The target is UPF0235 protein FJ288_00640, from unclassified Planctomycetota: MAEIVRAHAAGAVLAVKVVPGSSRERVVGPLGERLKVAVRKPAEKGAANKAVCVLVAEALGLRHGDVEVLRGRARPEKDLLIRGVSPAEALRRLLTQPAEY

The starting binder is a 120-residue nanobody: QGQLVESGGGLVQPGGSLRLSCADAGSTSAFLVMGWYRQAPGKERELVARISVLGVTEYADFVKGRFTISRDNAKSTLYLQMNSLKPEDTAMYYCAKTGGGLGGGTYSYWGQGTRVTVSA

The two are predicted to dock like this:
């Protein structure tokens, strides 16, 4: 749990495992020390990298420019930099969302 | 955008069990939290249980260990195992998913509900 989100000077780092070419885009759930994320885009030409950043930004309620690949651009195991939120806040958003009902 | 289909409701005697299911048939799911809510006639809708994408659960106080929420990540399906049912559990049970939007904020999608009736 704690290793899924780590500190960074610009915010937080989220450890993910990306499944490209999926029929559905989703934040799937934990897989070891990473968060499994499925995207429709293929792995080639950076398409999966862009798609995972967009999906994670939307899931966390951030702007698309706030999430980028920090490490692992060429492999499924990626570290995503999340700008402008603390590691505690990023983890809080993954554990709970504000109630709206 | 989201398609949630509940099933598994029905009529059961006190002390009985039911298992509710909620299938998420939507094509995209950026939602981090799913949950079960209920509404009895003349009452406000209330949280029963919710589970985050990381598997962390929260239960309403009235559950007292009788219900268990779980999710099947592979099937995109949410479950509520309901044991030791009481007449006061009689309600319409709704599945919901909640996620963030662009630039912040949150929003929820709701299913149509499945009815649970607990009576002798």
């Amino acid at each position: 749990m704690a290793e899924i989100v780590r500190a960074h000077a610009a915010g937080a780092v989220l450890a993910v495992k990306v499944v490209p070419g999926s029929s559905r885009e989703r934040v799937v759930g934990p897989l070891g020390e990473r968060l499994k994320v499925a995207v429709r885009k293929p792995a080639e030409k950076g398409a999966a990298n862009k798609a995972v950043c967009v999906l994670v930004a939307e899931a966390l309620g951030l702007r698309h420019g706030d999430v980028e690949v920090l490490r692992g651009r060429a492999r499924p195991e990626k570290d995503l930099l999340i700008r402008g939120v603390s590691p505690a806040e990023a983890l809080r958003r993954l554990l709970t969302q504000p109630a709206e009902y | 955008q989201g398609q949630l289909v509940e099933s598994g409701g029905g009529l059961v005697q006190p002390g009985g069990s039911l298992r509710l299911s909620c299938a998420d048939a939507g094509s995209t799911s950026a939602f981090l939290v799913m949950g079960w809510y209920r509404q009895a006639p003349g009452k406000e809708r209330e949280l029963v249980a919710r589970i985050s994408v990381l598997g962390v659960t929260e239960y309403a106080d009235f559950v007292k260990g009788r219900f268990t929420i779980s999710r099947d990540n592979a099937k995109s399906t949410l479950y509520l195992q309901m044991n030791s049912l009481k007449p006061e559990d009689t309600a319409m049970y709704y599945c919901a998913k909640t996620g963030g939007g662009l630039g912040g904020g949150t929003y929820s999608y709701w299913g149509q509900g499945t009815r649970v009736t607990v009576s002798a």

The site combines a target strand and its adjoining loop (Arg24 to Pro30), helical surfaces around Ala59 and Leu94, and the C-terminal tail. The binder's first complementarity-determining region, CDR1, pairs its backbone with target Glu25 and rests Leu32 against target Val27, Ala59 and Leu94. CDR2 covers target Leu95, while CDR3 reaches target Gly61 and the tail.

Numbering is sequential along each chain, not by an antibody scheme. All structures and outcomes here are computed predictions rather than experimental measurements.

## Mutant 1: G101R

G101R improves the modelled interface and is kept. Like the glycine it replaces, this CDR3 arginine only grazes target Glu58, Gly61 and Leu62, so its own contacts do not explain the gain. Elsewhere, binder Thr106 gains a hydrogen bond to the target's Pro98 backbone, and binder Tyr37 leaves target Tyr101.

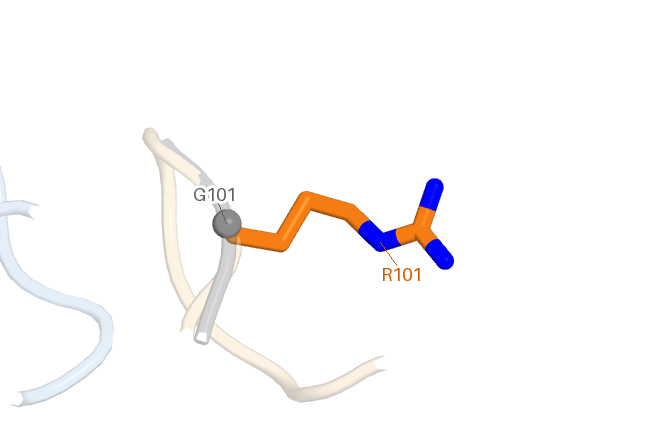
G101R, with the old side chain gray and the new one orange; target residues, blue in close-ups, are too distant to appear here. Each close-up shows one of several predicted models, with close polar atoms joined by dashes; the text follows the consensus of the predictions, so the two can differ.

## Mutant 2: V53L

V53L is predicted to be very harmful and is discarded. Val53 in CDR2 lies against target Val27, whereas the leucine mutant has no reliable binding pose. Both side chains are hydrophobic, which suggests that size and branching matter here.

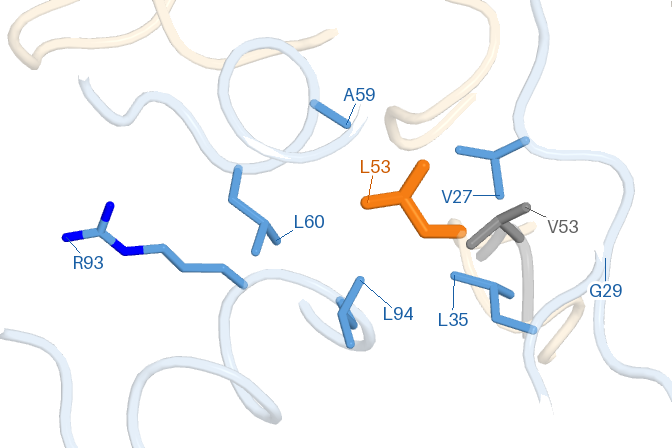
V53L, with target Val27, Leu35 and Leu94.

## Mutant 3: S27W+G105D

With S27W+G105D, the modelled interface deteriorates sharply, and both are dropped. Previously, the binder's Ser27 backbone bonds to target Arg40 and its Gly105 skims target Gly61; now the complex cannot be placed confidently. Bulk in CDR1 or charge in CDR3 could be responsible.

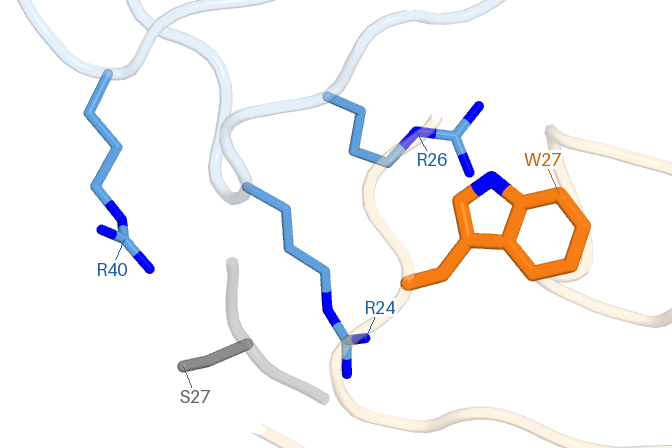
S27W laid onto the earlier pose, with target Arg24, Arg26 and Arg40.

## Mutant 4: L54M+T98I

L54M+T98I is predicted to be helpful and joins the best design so far. In CDR2, Met54 retains target Leu94 and Leu95 and exchanges Met1 for Pro30; its flexible chain may suit this hydrophobic patch. In CDR3, Ile98 touches target Gln97 more lightly than threonine does. Binder Asp24 also recovers its starting salt bridge to target Arg24. Neither mutation can be credited alone.

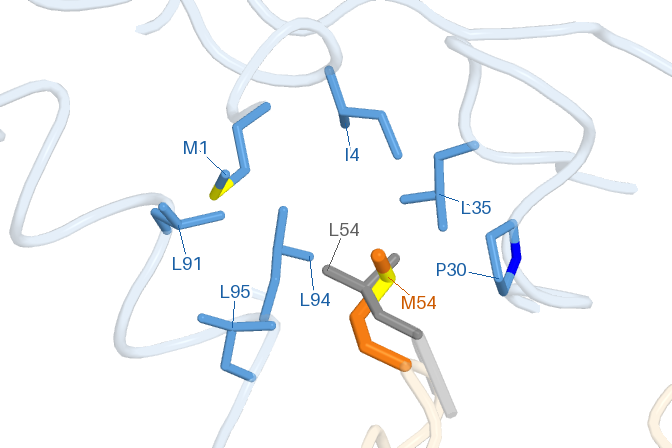
L54M, with target Met1, Pro30, Leu94 and Leu95.

## Mutant 5: S52R

S52R makes the modelled interface deteriorate severely and is rejected. Ser52 in CDR2 nestles against target Leu95 and hydrogen-bonds to its backbone. Arginine yields no dependable pose, probably because so close an approach leaves little room for a long side chain.

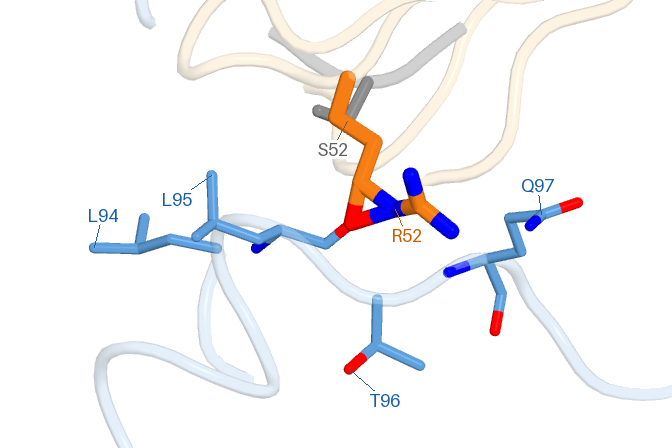
S52R, with target Leu94 to Gln97.

## Mutant 6: T28I+M54L

T28I+M54L is predicted to be harmful, so the binder keeps Thr28 and Met54. In CDR1, Ile28 trades faint contacts with target Glu25 and Arg40 for one with Arg24. Leu54 holds methionine's partners and adds target Met1, while CDR3 contacts rearrange around target Leu62. These changes offer no clear cause.

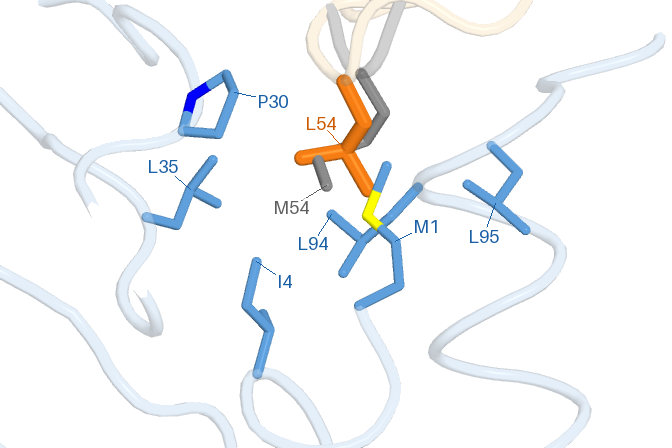
M54L, with target Met1, Pro30, Leu94 and Leu95.

## Mutant 7: A30S+L32M

The modelled interface deteriorates greatly with A30S+L32M, and neither is retained. Binder Ala30 normally meets target Glu58 and Ala59, beside the hydrophobic patch under binder Leu32. The mutant finds no convincing pose; added polarity or altered shape may disturb this CDR1 packing.

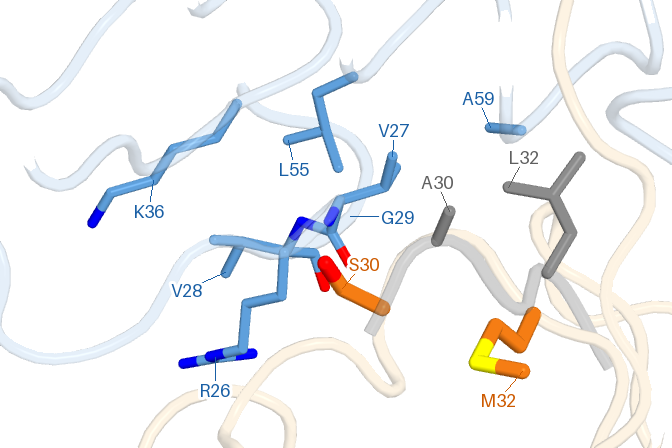
A30S+L32M laid onto the earlier pose, with target Val27, Leu55 and Ala59.

## Mutant 8: A30L+I98T+G99L

A30L+I98T+G99L is predicted to be very harmful and is set aside. Binder Ile98 and Gly99 only brush target Gln97 beforehand, whereas Ala30 sits against the target helix at Glu58 and Ala59. Crowding there could explain why no reliable pose remains, but the CDR3 mutations may contribute.

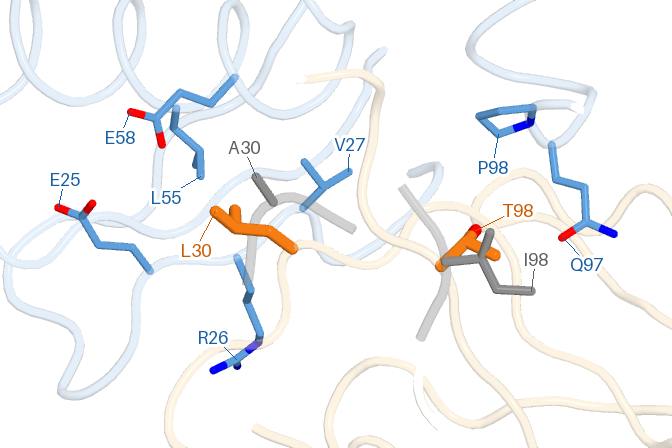
A30L and I98T, with target Leu55, Glu58 and Gln97.

## Mutant 9: S52F+T106I

S52F+T106I causes a large deterioration of the modelled interface and is dropped. The binder's placement becomes uncertain. Its Thr106 has only light contact with target Pro98 and Ala99 to lose, but phenylalanine cannot supply Ser52's side-chain hydrogen bond to target Leu95. As with S52R, bulk is a plausible cause.

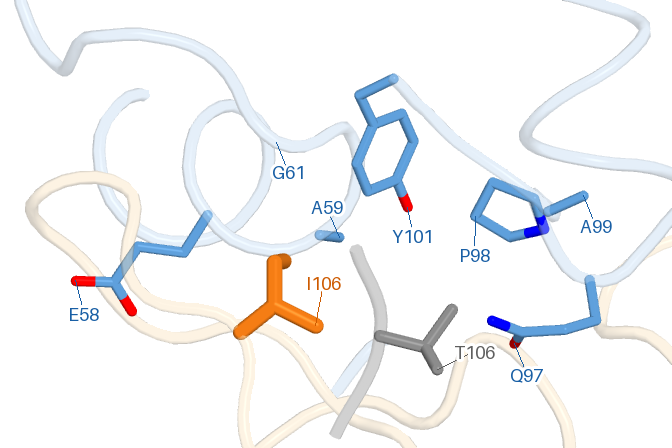
T106I laid onto the earlier pose, with target Pro98, Ala99 and Tyr101.

## Mutant 10: F31Y+G99K

With F31Y+G99K, the modelled interface improves, and both are carried forward. Neither aromatic residue at CDR1 position 31 contacts the target steadily. Binder position 99 shifts its glancing contact from target Gln97 to Glu58, and binder Met54 picks up target Met1. Attraction between lysine and glutamate may help, although the mutations are not tested separately.

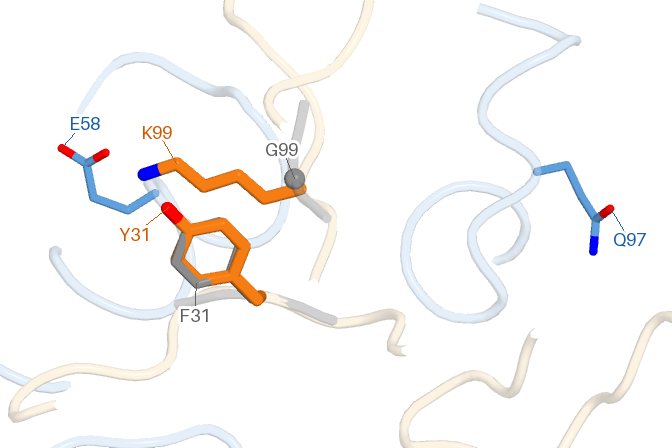
F31Y+G99K, with target Glu58 and Gln97.

## Mutant 11: V33Y+L102P+T106S

V33Y+L102P+T106S is predicted to be helpful and becomes the best design so far. Where valine hardly reaches target Thr96, Tyr33 in CDR1 hydrogen-bonds to the backbones of target Arg93 and Thr96 and lies against both, plus Gln97 and Pro98. Tyrosine suits such a surface by combining a broad ring with a hydroxyl.

In CDR3, Pro102 adds target Gly61 to its Leu62 and Arg63 contacts, and Ser106 moves from target Pro98 to Tyr101. Binder Ile98 settles on target Gln97, and binder Lys99 forms a salt bridge with target Glu58. The gain belongs to the combination.

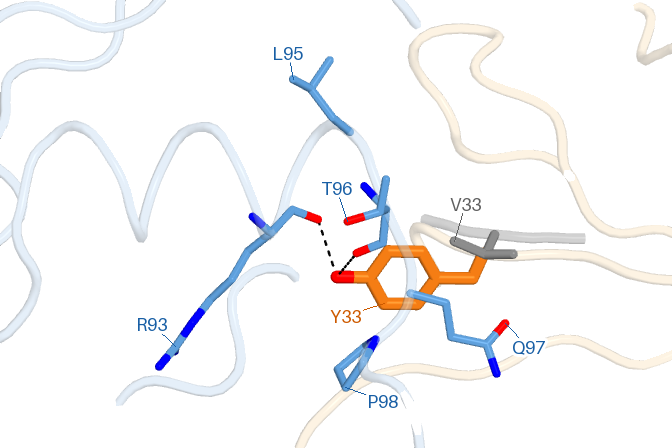
V33Y, with target Arg93, Thr96, Gln97 and Pro98.

## Mutant 12: Y33P

Under Y33P, the modelled interface deteriorates sharply, so tyrosine stays. Proline still meets target Gln97 and Pro98 but loses the hydrogen bonds to Arg93 and Thr96. The binder shifts, and its Ser29 loses backbone pairing with target Glu25 and Val27. Both the missing tyrosine and proline's constrained backbone may matter.

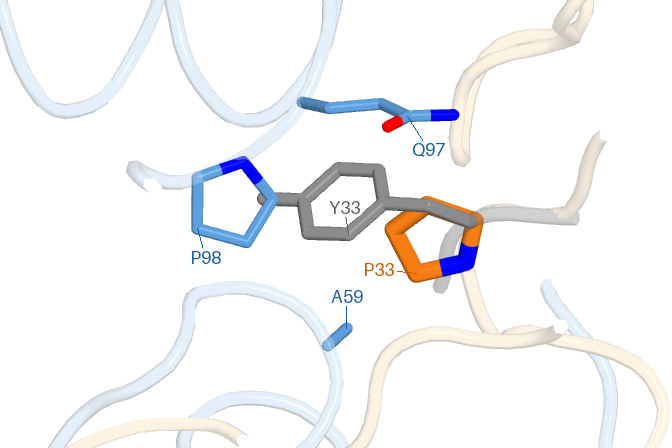
Y33P, with the old binder laid onto the new pose beside target Ala59, Gln97 and Pro98.

## Mutant 13: G105Y

G105Y is predicted to be harmful and is not kept. This CDR3 glycine has no steady contact, and tyrosine merely skims target Ala99. The binder loses its Lys99 salt bridge and its Ser29 bond to target Val27, while its Arg71 approaches the like-charged target Arg26. Glycine may permit a loop shape that supports contacts elsewhere.

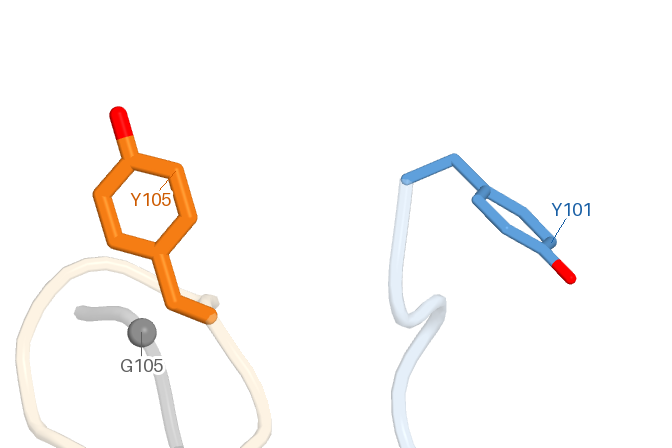
G105Y, with target Tyr101.

## Mutant 14: S29D

The modelled interface deteriorates with S29D, which is rejected. In CDR1, Asp29 keeps the backbone bond to target Glu25 but loses that to Val27, and the binder's Lys99 salt bridge disappears. A carboxylate may sit poorly beside the acidic Glu25.

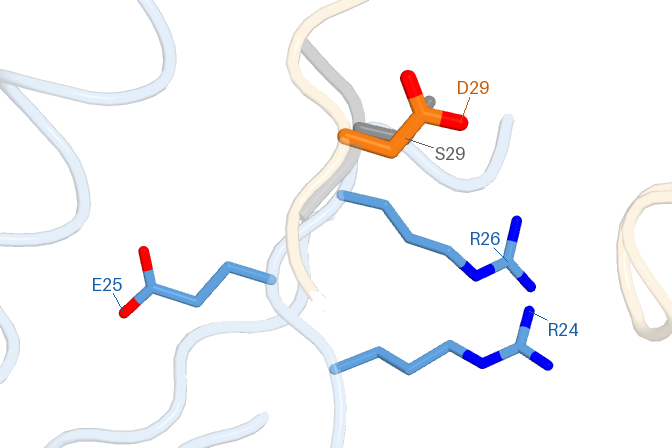
S29D, with target Arg24, Glu25 and Arg26.

## Mutant 15: S29K+G104Y

S29K+G104Y is predicted to be very harmful and is discarded. Binder Lys29 gains a salt bridge to target Glu25 but gives up backbone pairing with Glu25 and Val27. Framework hydrogen bonds from Asn73 to target Val28 and Ser76 to target Arg26 also go, as does the Lys99 salt bridge. Binder position 104 has no steady contact either way, though it could alter CDR3. Complementary charge apparently cannot replace backbone pairing.

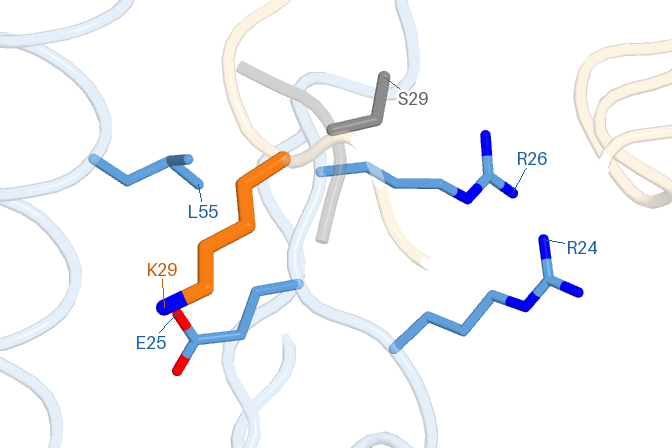
S29K, with target Arg24, Glu25 and Arg26.

## Mutant 16: S29G+L32F+P102A

With S29G+L32F+P102A, the modelled interface deteriorates severely, and none is adopted. No trustworthy pose emerges. Glycine may loosen the pairing with target Glu25 and Val27, phenylalanine may crowd target Val27, Ala59 and Leu94, and alanine may relax CDR3 beside target Leu62.

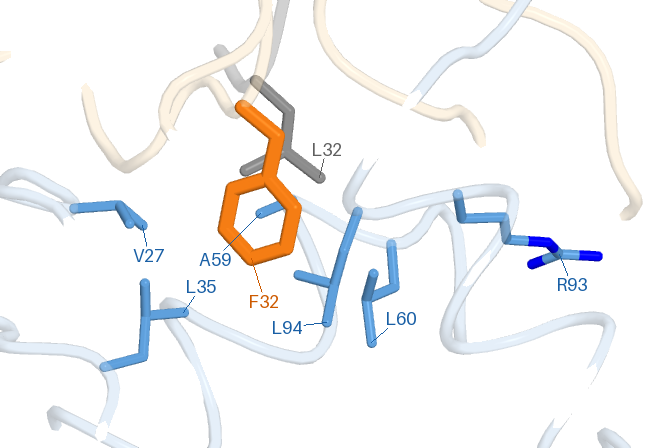
L32F, with target Val27, Ala59 and Leu94.

## Mutant 17: T28V+P102L+S106D

T28V+P102L+S106D is predicted to be very harmful and is dropped. The pose becomes unreliable. Binder Leu102 is tolerated in earlier designs, so suspicion leans toward the hydroxyl lost at position 28, near target Glu25 and Arg40, or the charge added at position 106, against target Tyr101.

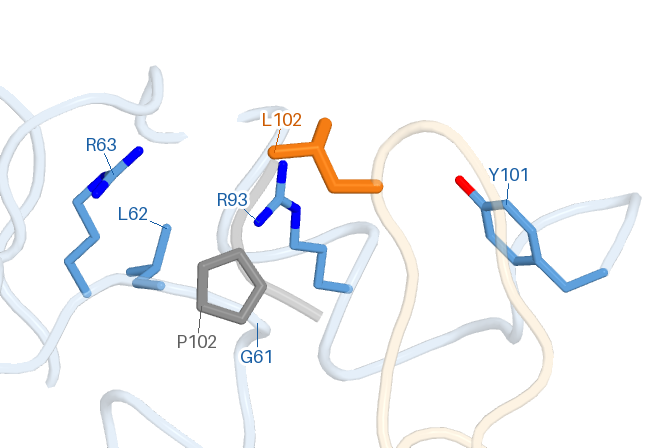
P102L laid onto the earlier pose, with target Gly61, Leu62 and Arg63.

## Mutant 18: M54L+R101G

M54L+R101G makes the modelled interface deteriorate, and neither reversion is kept. Leu54 lacks methionine's contact with target Ile4. The binder backbone at Gly101 and Pro102 now bonds to target Tyr101, while Pro102 leaves target Gly61 and the Lys99 salt bridge breaks. Reduced packing, a redirected CDR3, or both may be responsible.

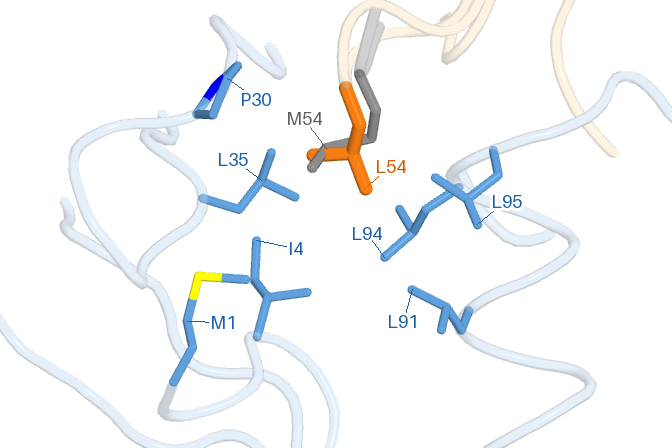
M54L, with target Ile4, Pro30, Leu94 and Leu95.

## What this target wants

The best design overall is mutant 11, carrying F31Y+V33Y+L54M+T98I+G99K+G101R+L102P+T106S. Its modelled interface is greatly improved over the start, though predicted with only moderate confidence.

Its sequence is: QGQLVESGGGLVQPGGSLRLSCADAGSTSAYLYMGWYRQAPGKERELVARISVMGVTEYADFVKGRFTISRDNAKSTLYLQMNSLKPEDTAMYYCAKIKGRPGGGSYSYWGQGTRVTVSA

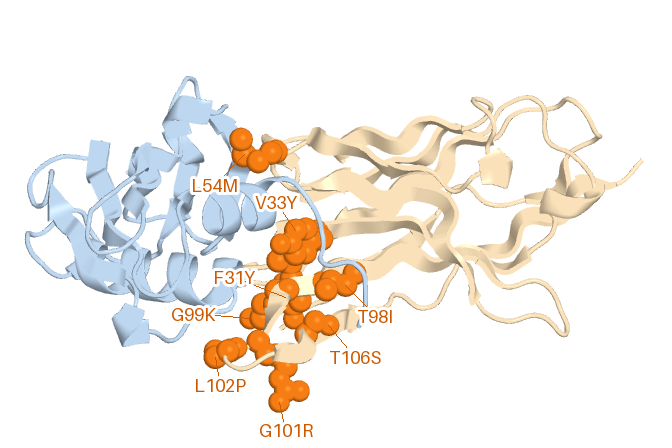
The final complex, with the target pale blue, the binder pale orange and the side chains that differ from the start as orange spheres.

The predictions favor a CDR1 that pairs its backbone with target Glu25 and Val27 through Ser27 and Ser29, supported by framework Asn73 and Ser76. For packing, they favor a small Ala30, aliphatic Leu32 and Val53, and a flexible Met54. Near the target's last helix, a small polar Ser52 and an aromatic Tyr33 bond to exposed backbone. In CDR3, the favored combination includes Arg101, with Lys99 opposite target Glu58 and Pro102 against target Gly61 to Arg63. Several of these preferences rest on grouped mutations.

The predictions disfavor charge at binder position 29, proline at 33, and larger side chains at 52, 53 or 105. Above all, they favor adding contacts that leave the existing backbone pairing and close packing intact.